Researcher: The target is a DUF7674 domain-containing protein from Mucilaginibacter.

Target sequence: MSAWRKRAIECLPSLKKDFEDPQTSIYGVFMELLPVTVASHKSNNVAQLKKNYDFAEWCFRQKSENLWNAAGVSFYEHLGDKSETL

Starting antibody Fv, with each chain numbered sequentially: VH: EVKLQESGGGLVQPGGSMKLSCVASGFTFSDAWLSWVRQSPEKGLEWVAEIDPQKLGGATHYAESVKGKFIISRDDSKSRLYLQMNSLRAEDTGIYYCVLLYTGPYQMIYWGQGTSVTVSS VL: DIQLTQSPAFMAASPGEKVTITCSVSSSDDIDELHWYQQKSETSPKPWIYGTSTLASGVPVRFSGSGSGTSYSLTISSMEAEDAATYYCQQDEVGSSTFGGGTKLEIK

Modelled complex:
Amino acid sequence: MSAWRKRAIECLPSLKKDFEDPQTSIYGVFMELLPVTVASHKSNNVAQLKKNYDFAEWCFRQKSENLWNAAGVSFYEHLGDKSETL
Amino acid sequence: EVKLQESGGGLVQPGGSMKLSCVASGFTFSDAWLSWVRQSPEKGLEWVAEIDPQKLGGATHYAESVKGKFIISRDDSKSRLYLQMNSLRAEDTGIYYCVLLYTGPYQMIYWGQGTSVTVSS
Amino acid sequence: DIQLTQSPAFMAASPGEKVTITCSVSSSDDIDELHWYQQKSETSPKPWIYGTSTLASGVPVRFSGSGSGTSYSLTISSMEAEDAATYYCQQDEVGSSTFGGGTKLEIK
Repeated sequence: MSAWRKRAIECLPSLKKDFEDPQTSIYGVFMELLPVTVASHKSNNVAQLKKNYDFAEWCFRQKSENLWNAAGVSFYEHLGDKSETL
Repeated sequence: EVKLQESGGGLVQPGGSMKLSCVASGFTFSDAWLSWVRQSPEKGLEWVAEIDPQKLGGATHYAESVKGKFIISRDDSKSRLYLQMNSLRAEDTGIYYCVLLYTGPYQMIYWGQGTSVTVSS
Repeated sequence: DIQLTQSPAFMAASPGEKVTITCSVSSSDDIDELHWYQQKSETSPKPWIYGTSTLASGVPVRFSGSGSGTSYSLTISSMEAEDAATYYCQQDEVGSSTFGGGTKLEIK
């Protein structure tokens, strides 16, 4: 199992089966992570926020275009769009 | 310093059993994703089995060639990974490596030095 | 079910030559990233390139990795004697991990 899948499972263990599905892409992972991040901001869930941002930051630092592009366009850009509701 | 040391290999007859052990130090063992990989001249490198961190349910995964024969397990209190090998055949001969993935701030992959398993009459 | 085919199985290169080792994947869209290991005689494999193109710690910058889909490569821009080794590619999908057959690289 790839490193980004293992890290995604560590971040959202309840979605382990979904993240183990070969059809689930890194973009699909961020589509699941984004609403959890928004909800965690609203509920002040600091532990979950740390996990979610640590995962996104790790992806963004990778040399793989799929990983850093997914973190940028599917996560950070969408959080910027939602900052007005935070 | 991260250290991995395999043990328990040796000579065994076909149909026999053997238990490999890997002791680890220099990191938080309970956070690690752990696996066994073997190497032979005929088949090269083969993934054998993997076990998840206990906090994620400790699920085990096996290569098709060893399902029903091998059992991977971990003891986090002793920082040990195990491989119970049963119904051994000549094609199970090889060097067995303990492999560890730690997903901390820097991704780190470590391989032990290996332990030799020979299945021969 | 994912099979990796490395090419060539054996090669020799003179100091300073460019070296390219290829890893082909049996089915398109089956993997996101490919890893490379270096193995020298009587030692364990060492992580060399991970995530298709990221050099492991201590790997000389003359090494590079590239590829996508079903075709991946490891390149040495200028061969050195210490680069003589066997190189393996690996894919690591869920419930499955497979290695290529290896490419033995010798110095001329």

Modeller: Every structure and every change in binding discussed here is computed, not measured.

Researcher: What is the effect of heavy Leu101Phe/light Asp92Glu on binding?

Modeller: Positive, by prediction, so this becomes the running best. In CDR-H3, the larger ring keeps leucine's contact with target Lys6 and adds Ala3. Light Glu92 stays against target Met1 and Ser2, though a backbone hydrogen bond to Ser2 goes. Nearby, light Glu33 gains a hydrogen bond to the backbone of target Ala3. Neither substitution can be credited alone.

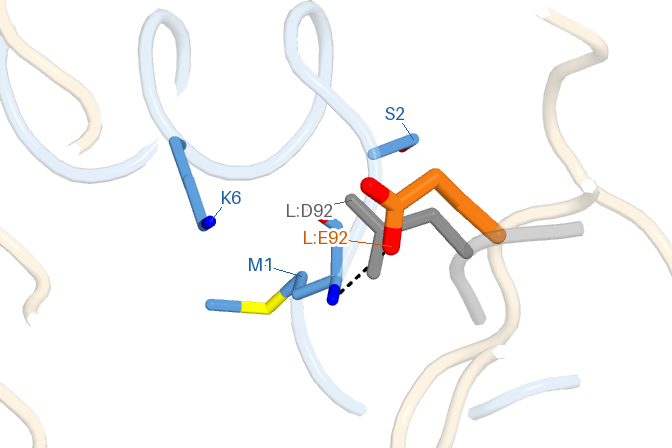
Light Asp92Glu beside target Met1, Ser2 and Lys6, with the old side chain gray, the new one orange and target residues blue. Here and below, any dashes link polar atoms that lie close in one sampled model; the discussion ignores those that don't recur across predictions.

Researcher: Does heavy Phe101Trp/heavy Thr103Gln make the binder less effective?

Modeller: Yes, it is predicted to be less effective. Tryptophan touches the same target residues as phenylalanine. At heavy 103, threonine lies against target Arg7 and Glu10 and hydrogen-bonds to the latter, whereas glutamine only rests on Glu10. Those losses may be the cost, though the bulkier ring could contribute.

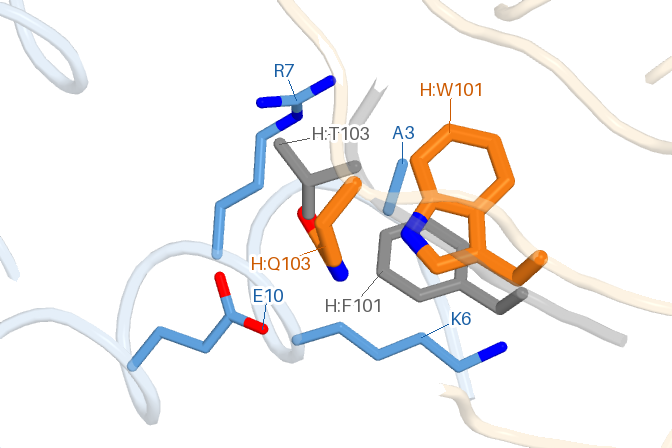
Heavy Phe101Trp/heavy Thr103Gln with target Ala3, Lys6, Arg7 and Glu10.

Researcher: Is heavy Leu56Ile likely to harm binding?

Modeller: Yes, the prediction is that it does. This CDR-H2 residue still meets target Ile9 and Pro13 and even adds Lys16, so the contacts don't explain the decline.

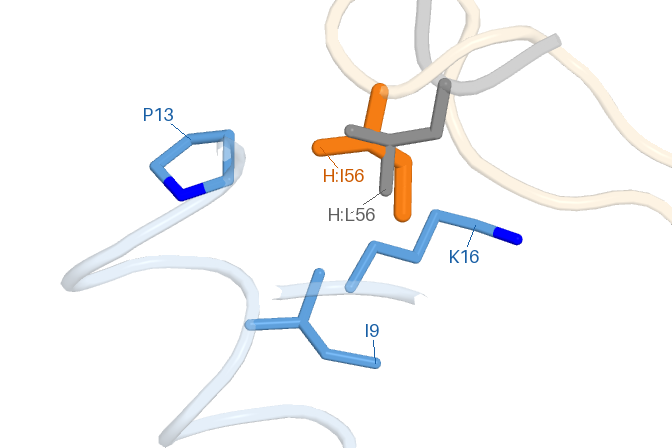
Heavy Leu56Ile with target Ile9, Pro13 and Lys16.

Researcher: Would you expect heavy Trp33Asp to loosen the binder's hold?

Modeller: Yes, the modelled hold loosens greatly. The CDR-H1 tryptophan lies against target Lys6 and Glu10, and with aspartate the binder cannot be placed reliably. Losing a broad ring and bringing a negative charge near target Glu10 are both plausible causes.

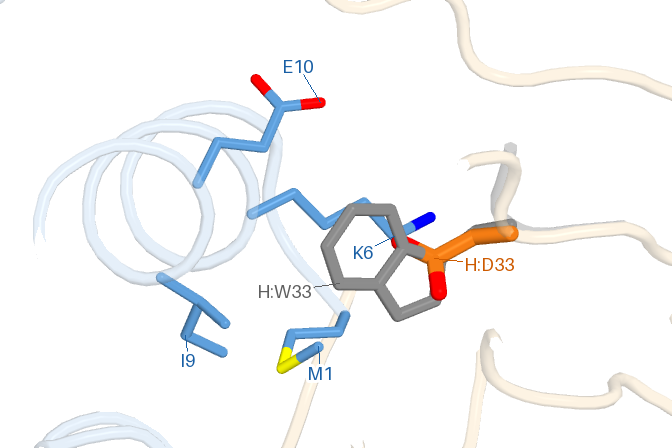
Heavy Trp33Asp laid onto the earlier design's pose, with target Met1, Lys6, Ile9 and Glu10.

Researcher: How does light Gly51Ile affect binding?

Modeller: Positively, in the prediction, and it joins the running best. Glycine in CDR-L2 only grazes target Ser64, while isoleucine rests against target Trp58 and Gln62. A hydrophobic side chain probably covers surface that glycine leaves bare.

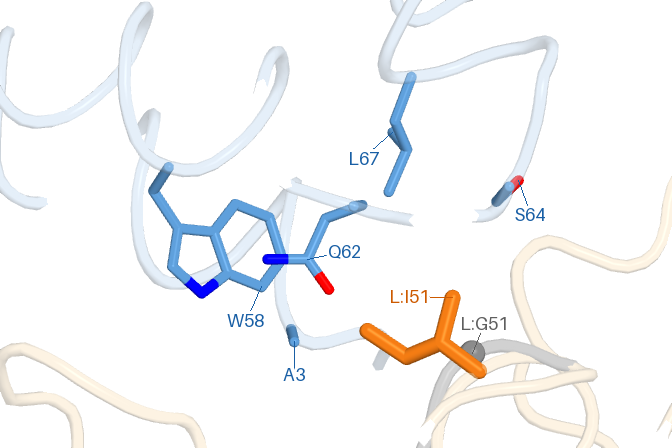
Light Gly51Ile with target Trp58, Gln62, Ser64 and their neighbours.

Researcher: Does light Glu33Arg/light Ile51Leu leave the binder less effective?

Modeller: Yes, far less, as modelled. Light Glu33 in CDR-L1 hydrogen-bonds to the backbone of target Ala3 and Trp4, at the start of a helix, where exposed amides generally welcome a negative charge. The variant sits differently, with arginine close to the like-charged target Lys63 and leucine lacking a stable partner. The charge reversal is a likely cause, but it isn't isolated.

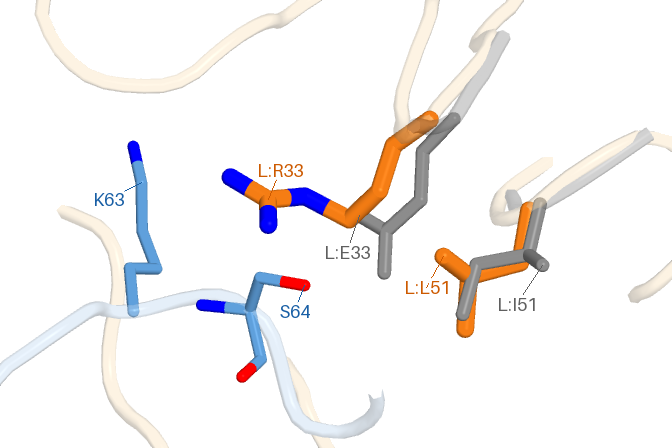
Light Glu33Arg/light Ile51Leu with target Lys63 and Ser64, the old binder laid onto the new pose.

Researcher: Is heavy Phe101Ile/light Asp32Tyr likely to be harmful?

Modeller: Yes, weaker binding is predicted. Isoleucine keeps target Lys6 but no longer reaches Ala3. Light Asp32 has a hydrogen bond to target Ser2 and a salt bridge to target Arg5, and the uncharged tyrosine makes no lasting contact in their place. Either loss could matter.

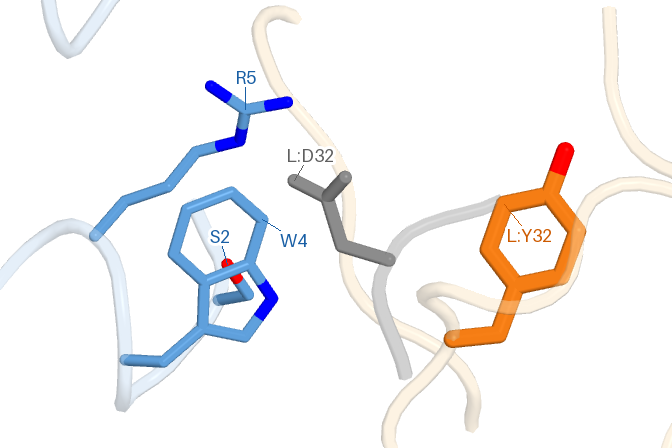
Light Asp32Tyr with target Ser2, Trp4 and Arg5.

Researcher: Would heavy Phe101Asp loosen the hold?

Modeller: No, the computed hold is about the same, and the running best keeps phenylalanine. Packing against target Ala3 and Lys6 gives way to a salt bridge with that lysine, and the backbone of heavy Tyr106 gains a hydrogen bond to target Arg7. Lysine has a nonpolar stem and a charged tip, which may let either partner serve.

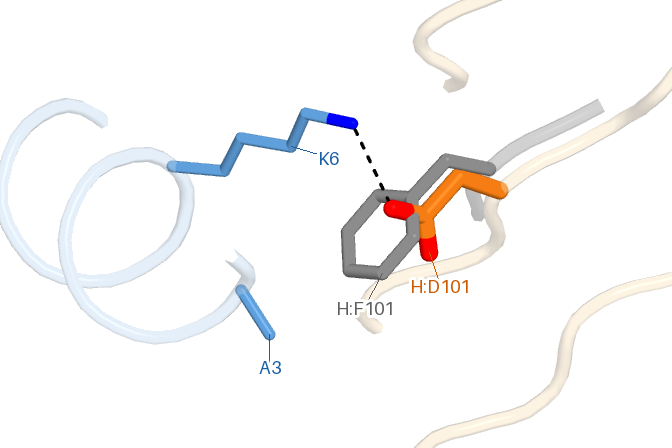
Heavy Phe101Asp with target Ala3 and Lys6.

Researcher: What does heavy Thr103Asp do to binding?

Modeller: Neutral is the prediction, so threonine stays. Its contacts with target Arg7 and Glu10, hydrogen bond included, disappear, and aspartate forms nothing persistent. They may therefore be dispensable, which weakens the case for blaming their loss in the earlier glutamine variant.

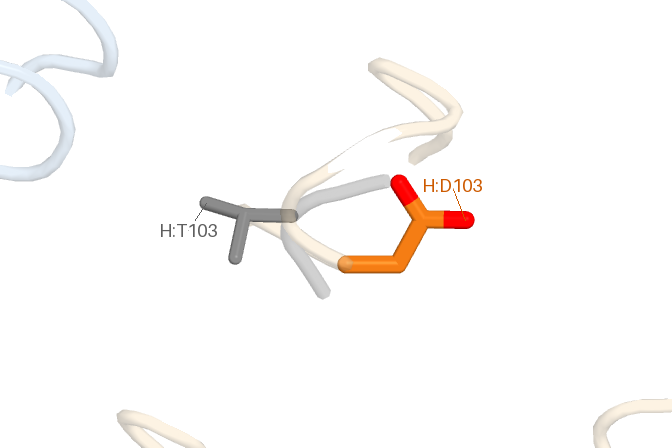
Heavy Thr103Asp, with the old binder laid onto the new pose and no target residue near enough to draw.

Researcher: Is heavy Leu56Asp/light Glu33Ile likely to hurt binding?

Modeller: Yes, the predicted harm is large. Heavy Leu56 normally lies on target Ile9, Pro13 and Lys16, a largely nonpolar surface that may suit aspartate poorly. Isoleucine's side chain cannot make the hydrogen bonds of light Glu33. No dependable arrangement of the complex emerges, so both explanations are inferences from the old contacts.

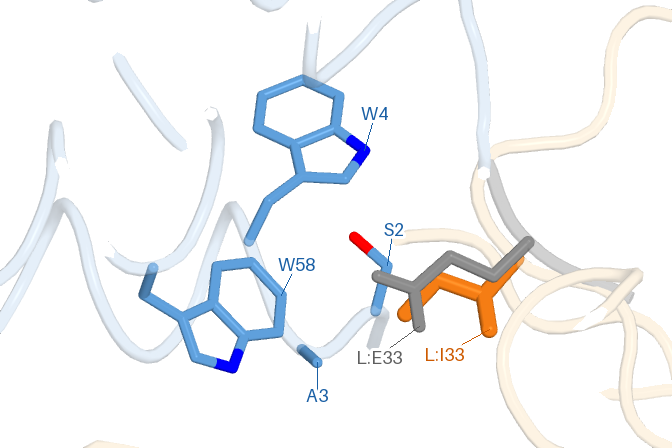
Light Glu33Ile laid onto the earlier design's pose, with target Ser2, Ala3, Trp4 and Trp58.

Researcher: Would you expect light Glu33Gly to weaken the grip?

Modeller: Yes, the expected grip is weaker. Glycine gives up the packing against target Ser2, Ala3 and Trp4, along with the hydrogen bonds to the target's backbone. As a lone substitution, it is direct support for the value of this glutamate.

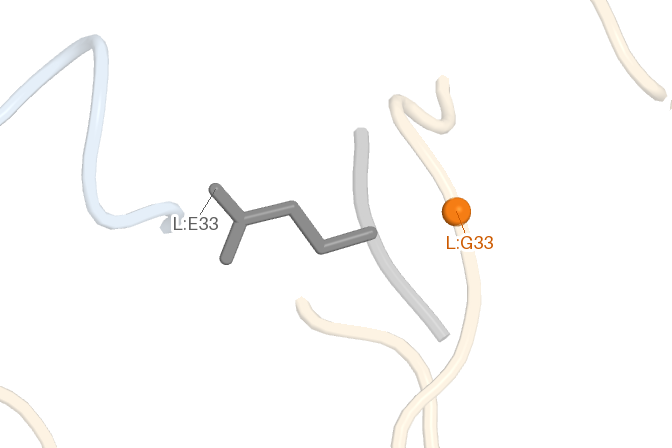
Light Glu33Gly, with the old binder laid onto the new pose and no target residue within drawing range.

Researcher: What is the effect of heavy Trp33Phe/heavy Leu56Gly?

Modeller: Strongly negative for predicted binding. Tryptophan spans target Met1, Lys6 and Glu10, but phenylalanine reaches only Lys6. Glycine leaves target Ile9 and Pro13 and just brushes Lys16. Both substitutions shrink the packing surface, and their shares of the damage can't be separated.

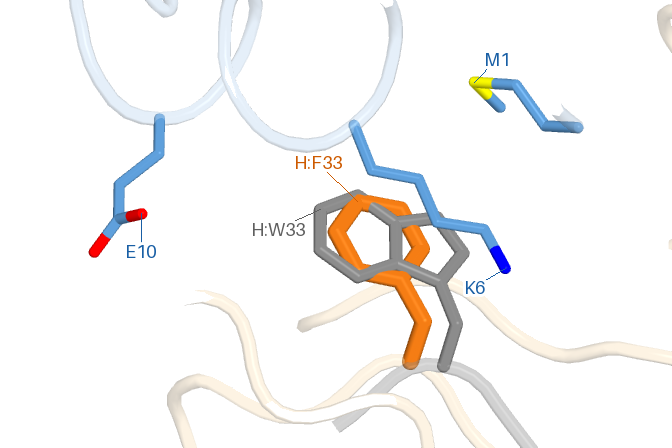
Heavy Trp33Phe with target Met1, Lys6 and Glu10.

Researcher: Does light Ile51Val/light Ser53His render the binder less effective?

Modeller: No, it is modelled as more effective, and both enter the running best. Valine keeps target Trp58 while letting go of Gln62. Histidine retains serine's contact with target Lys63 and extends to Ser64, hydrogen-bonding to its backbone. That longer reach may explain the gain, though valine could also help.

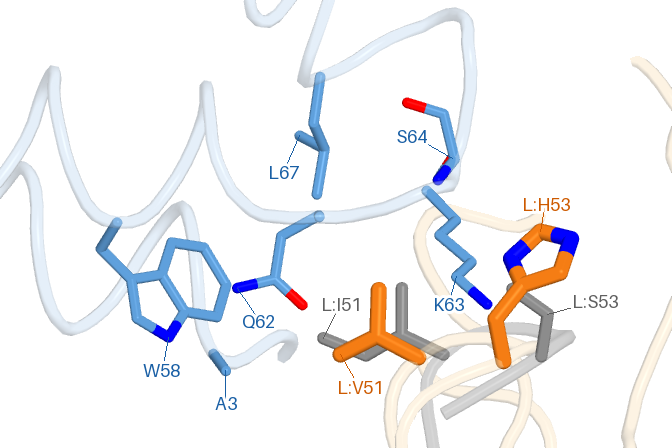
Light Ile51Val/light Ser53His with target Trp58, Gln62, Lys63, Ser64 and their neighbours.

Researcher: Is heavy Glu50Asp/light Glu33Met likely to be harmful?

Modeller: Yes, computed binding falls. Heavy Glu50 forms a salt bridge with target Lys6, which aspartate seems too short to keep. Methionine preserves the packing on target Ser2, Ala3 and Trp4 but not the hydrogen bonds. Light Asp32 also loses its salt bridge to target Arg5 while gaining contact with Ser64, so several changes could be responsible.

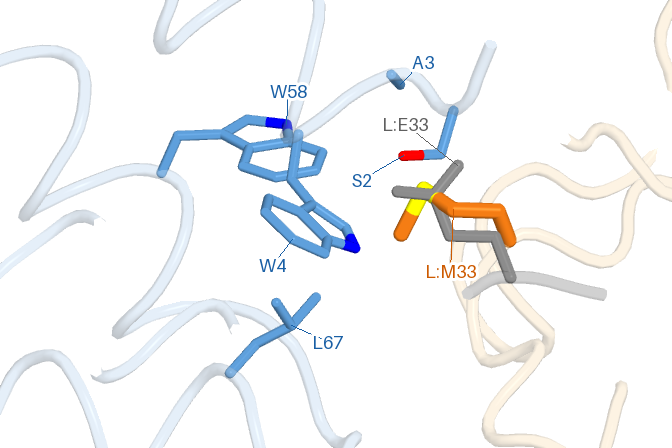
Light Glu33Met with target Ser2, Ala3, Trp4, Trp58 and Leu67.

Researcher: Would heavy Asp52Ser loosen the hold on the target?

Modeller: Yes, it is predicted to loosen. This CDR-H2 aspartate pairs with target Lys16 but also sits near the like-charged target Glu20. Serine has no consistent contact, and heavy Glu50 loses its salt bridge to target Lys6 as well. The lost attraction apparently outweighs any relief from repulsion.

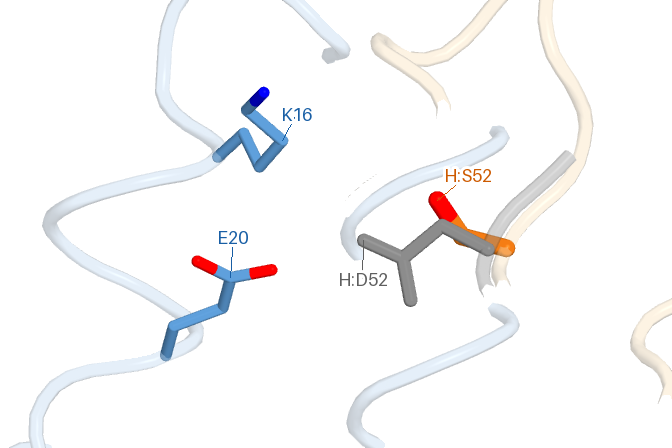
Heavy Asp52Ser with target Lys16 and Glu20.

Researcher: What does light Glu93Met do to the hold?

Modeller: It tightens the modelled hold and is carried forward. The CDR-L3 glutamate scarcely reaches target Met1, whereas methionine settles against target Pro22. A flexible, nonpolar side chain plausibly suits the ring of that loop proline.

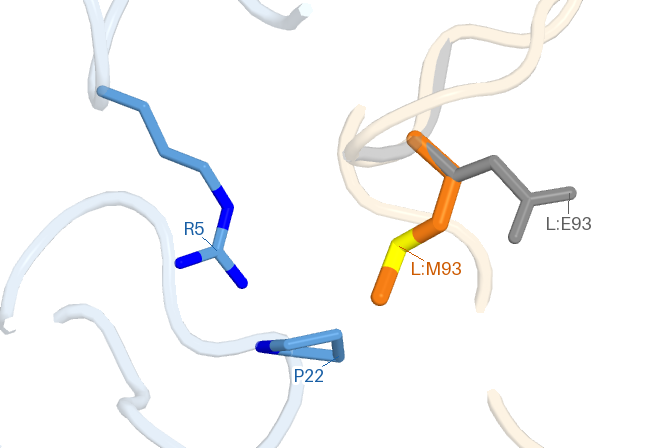
Light Glu93Met with target Arg5 and Pro22.

Researcher: Which design is best overall?

Modeller: The one with heavy Leu101Phe and light Gly51Val/Ser53His/Asp92Glu/Glu93Met. It is predicted to bind far better than the start, with moderate confidence in its interface.

Final sequence: VH: EVKLQESGGGLVQPGGSMKLSCVASGFTFSDAWLSWVRQSPEKGLEWVAEIDPQKLGGATHYAESVKGKFIISRDDSKSRLYLQMNSLRAEDTGIYYCVLFYTGPYQMIYWGQGTSVTVSS VL: DIQLTQSPAFMAASPGEKVTITCSVSSSDDIDELHWYQQKSETSPKPWIYVTHTLASGVPVRFSGSGSGTSYSLTISSMEAEDAATYYCQQEMVGSSTFGGGTKLEIK

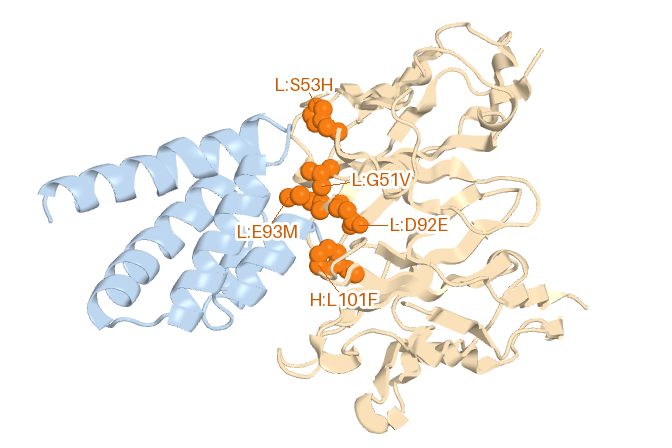
The whole final complex, with the target pale blue, the binder pale orange and side chains that differ from the start as orange spheres.

Researcher: What does this target want from a binder?

Modeller: The predictions favor well-placed acidic side chains: light Glu33 at the start of the target's first helix and heavy Asp52 at target Lys16. Heavy Glu50 at target Lys6 and light Asp32 at target Arg5 fit the pattern, though their evidence comes from paired substitutions.

They also favor broad packing, with heavy Trp33 across target Met1, Lys6, Ile9 and Glu10, and heavy Leu56 on target Ile9 and Pro13. The light chain does best with a branched hydrophobic residue at 51 against target Trp58, methionine at 93 against target Pro22, and possibly histidine at 53 beside target Ser64. There is more freedom at heavy 101 and 103, which each tolerate aspartate.

The predictions argue against shrinking heavy Trp33, removing those acidic groups, or assuming that a swap as mild as heavy Leu56Ile is harmless.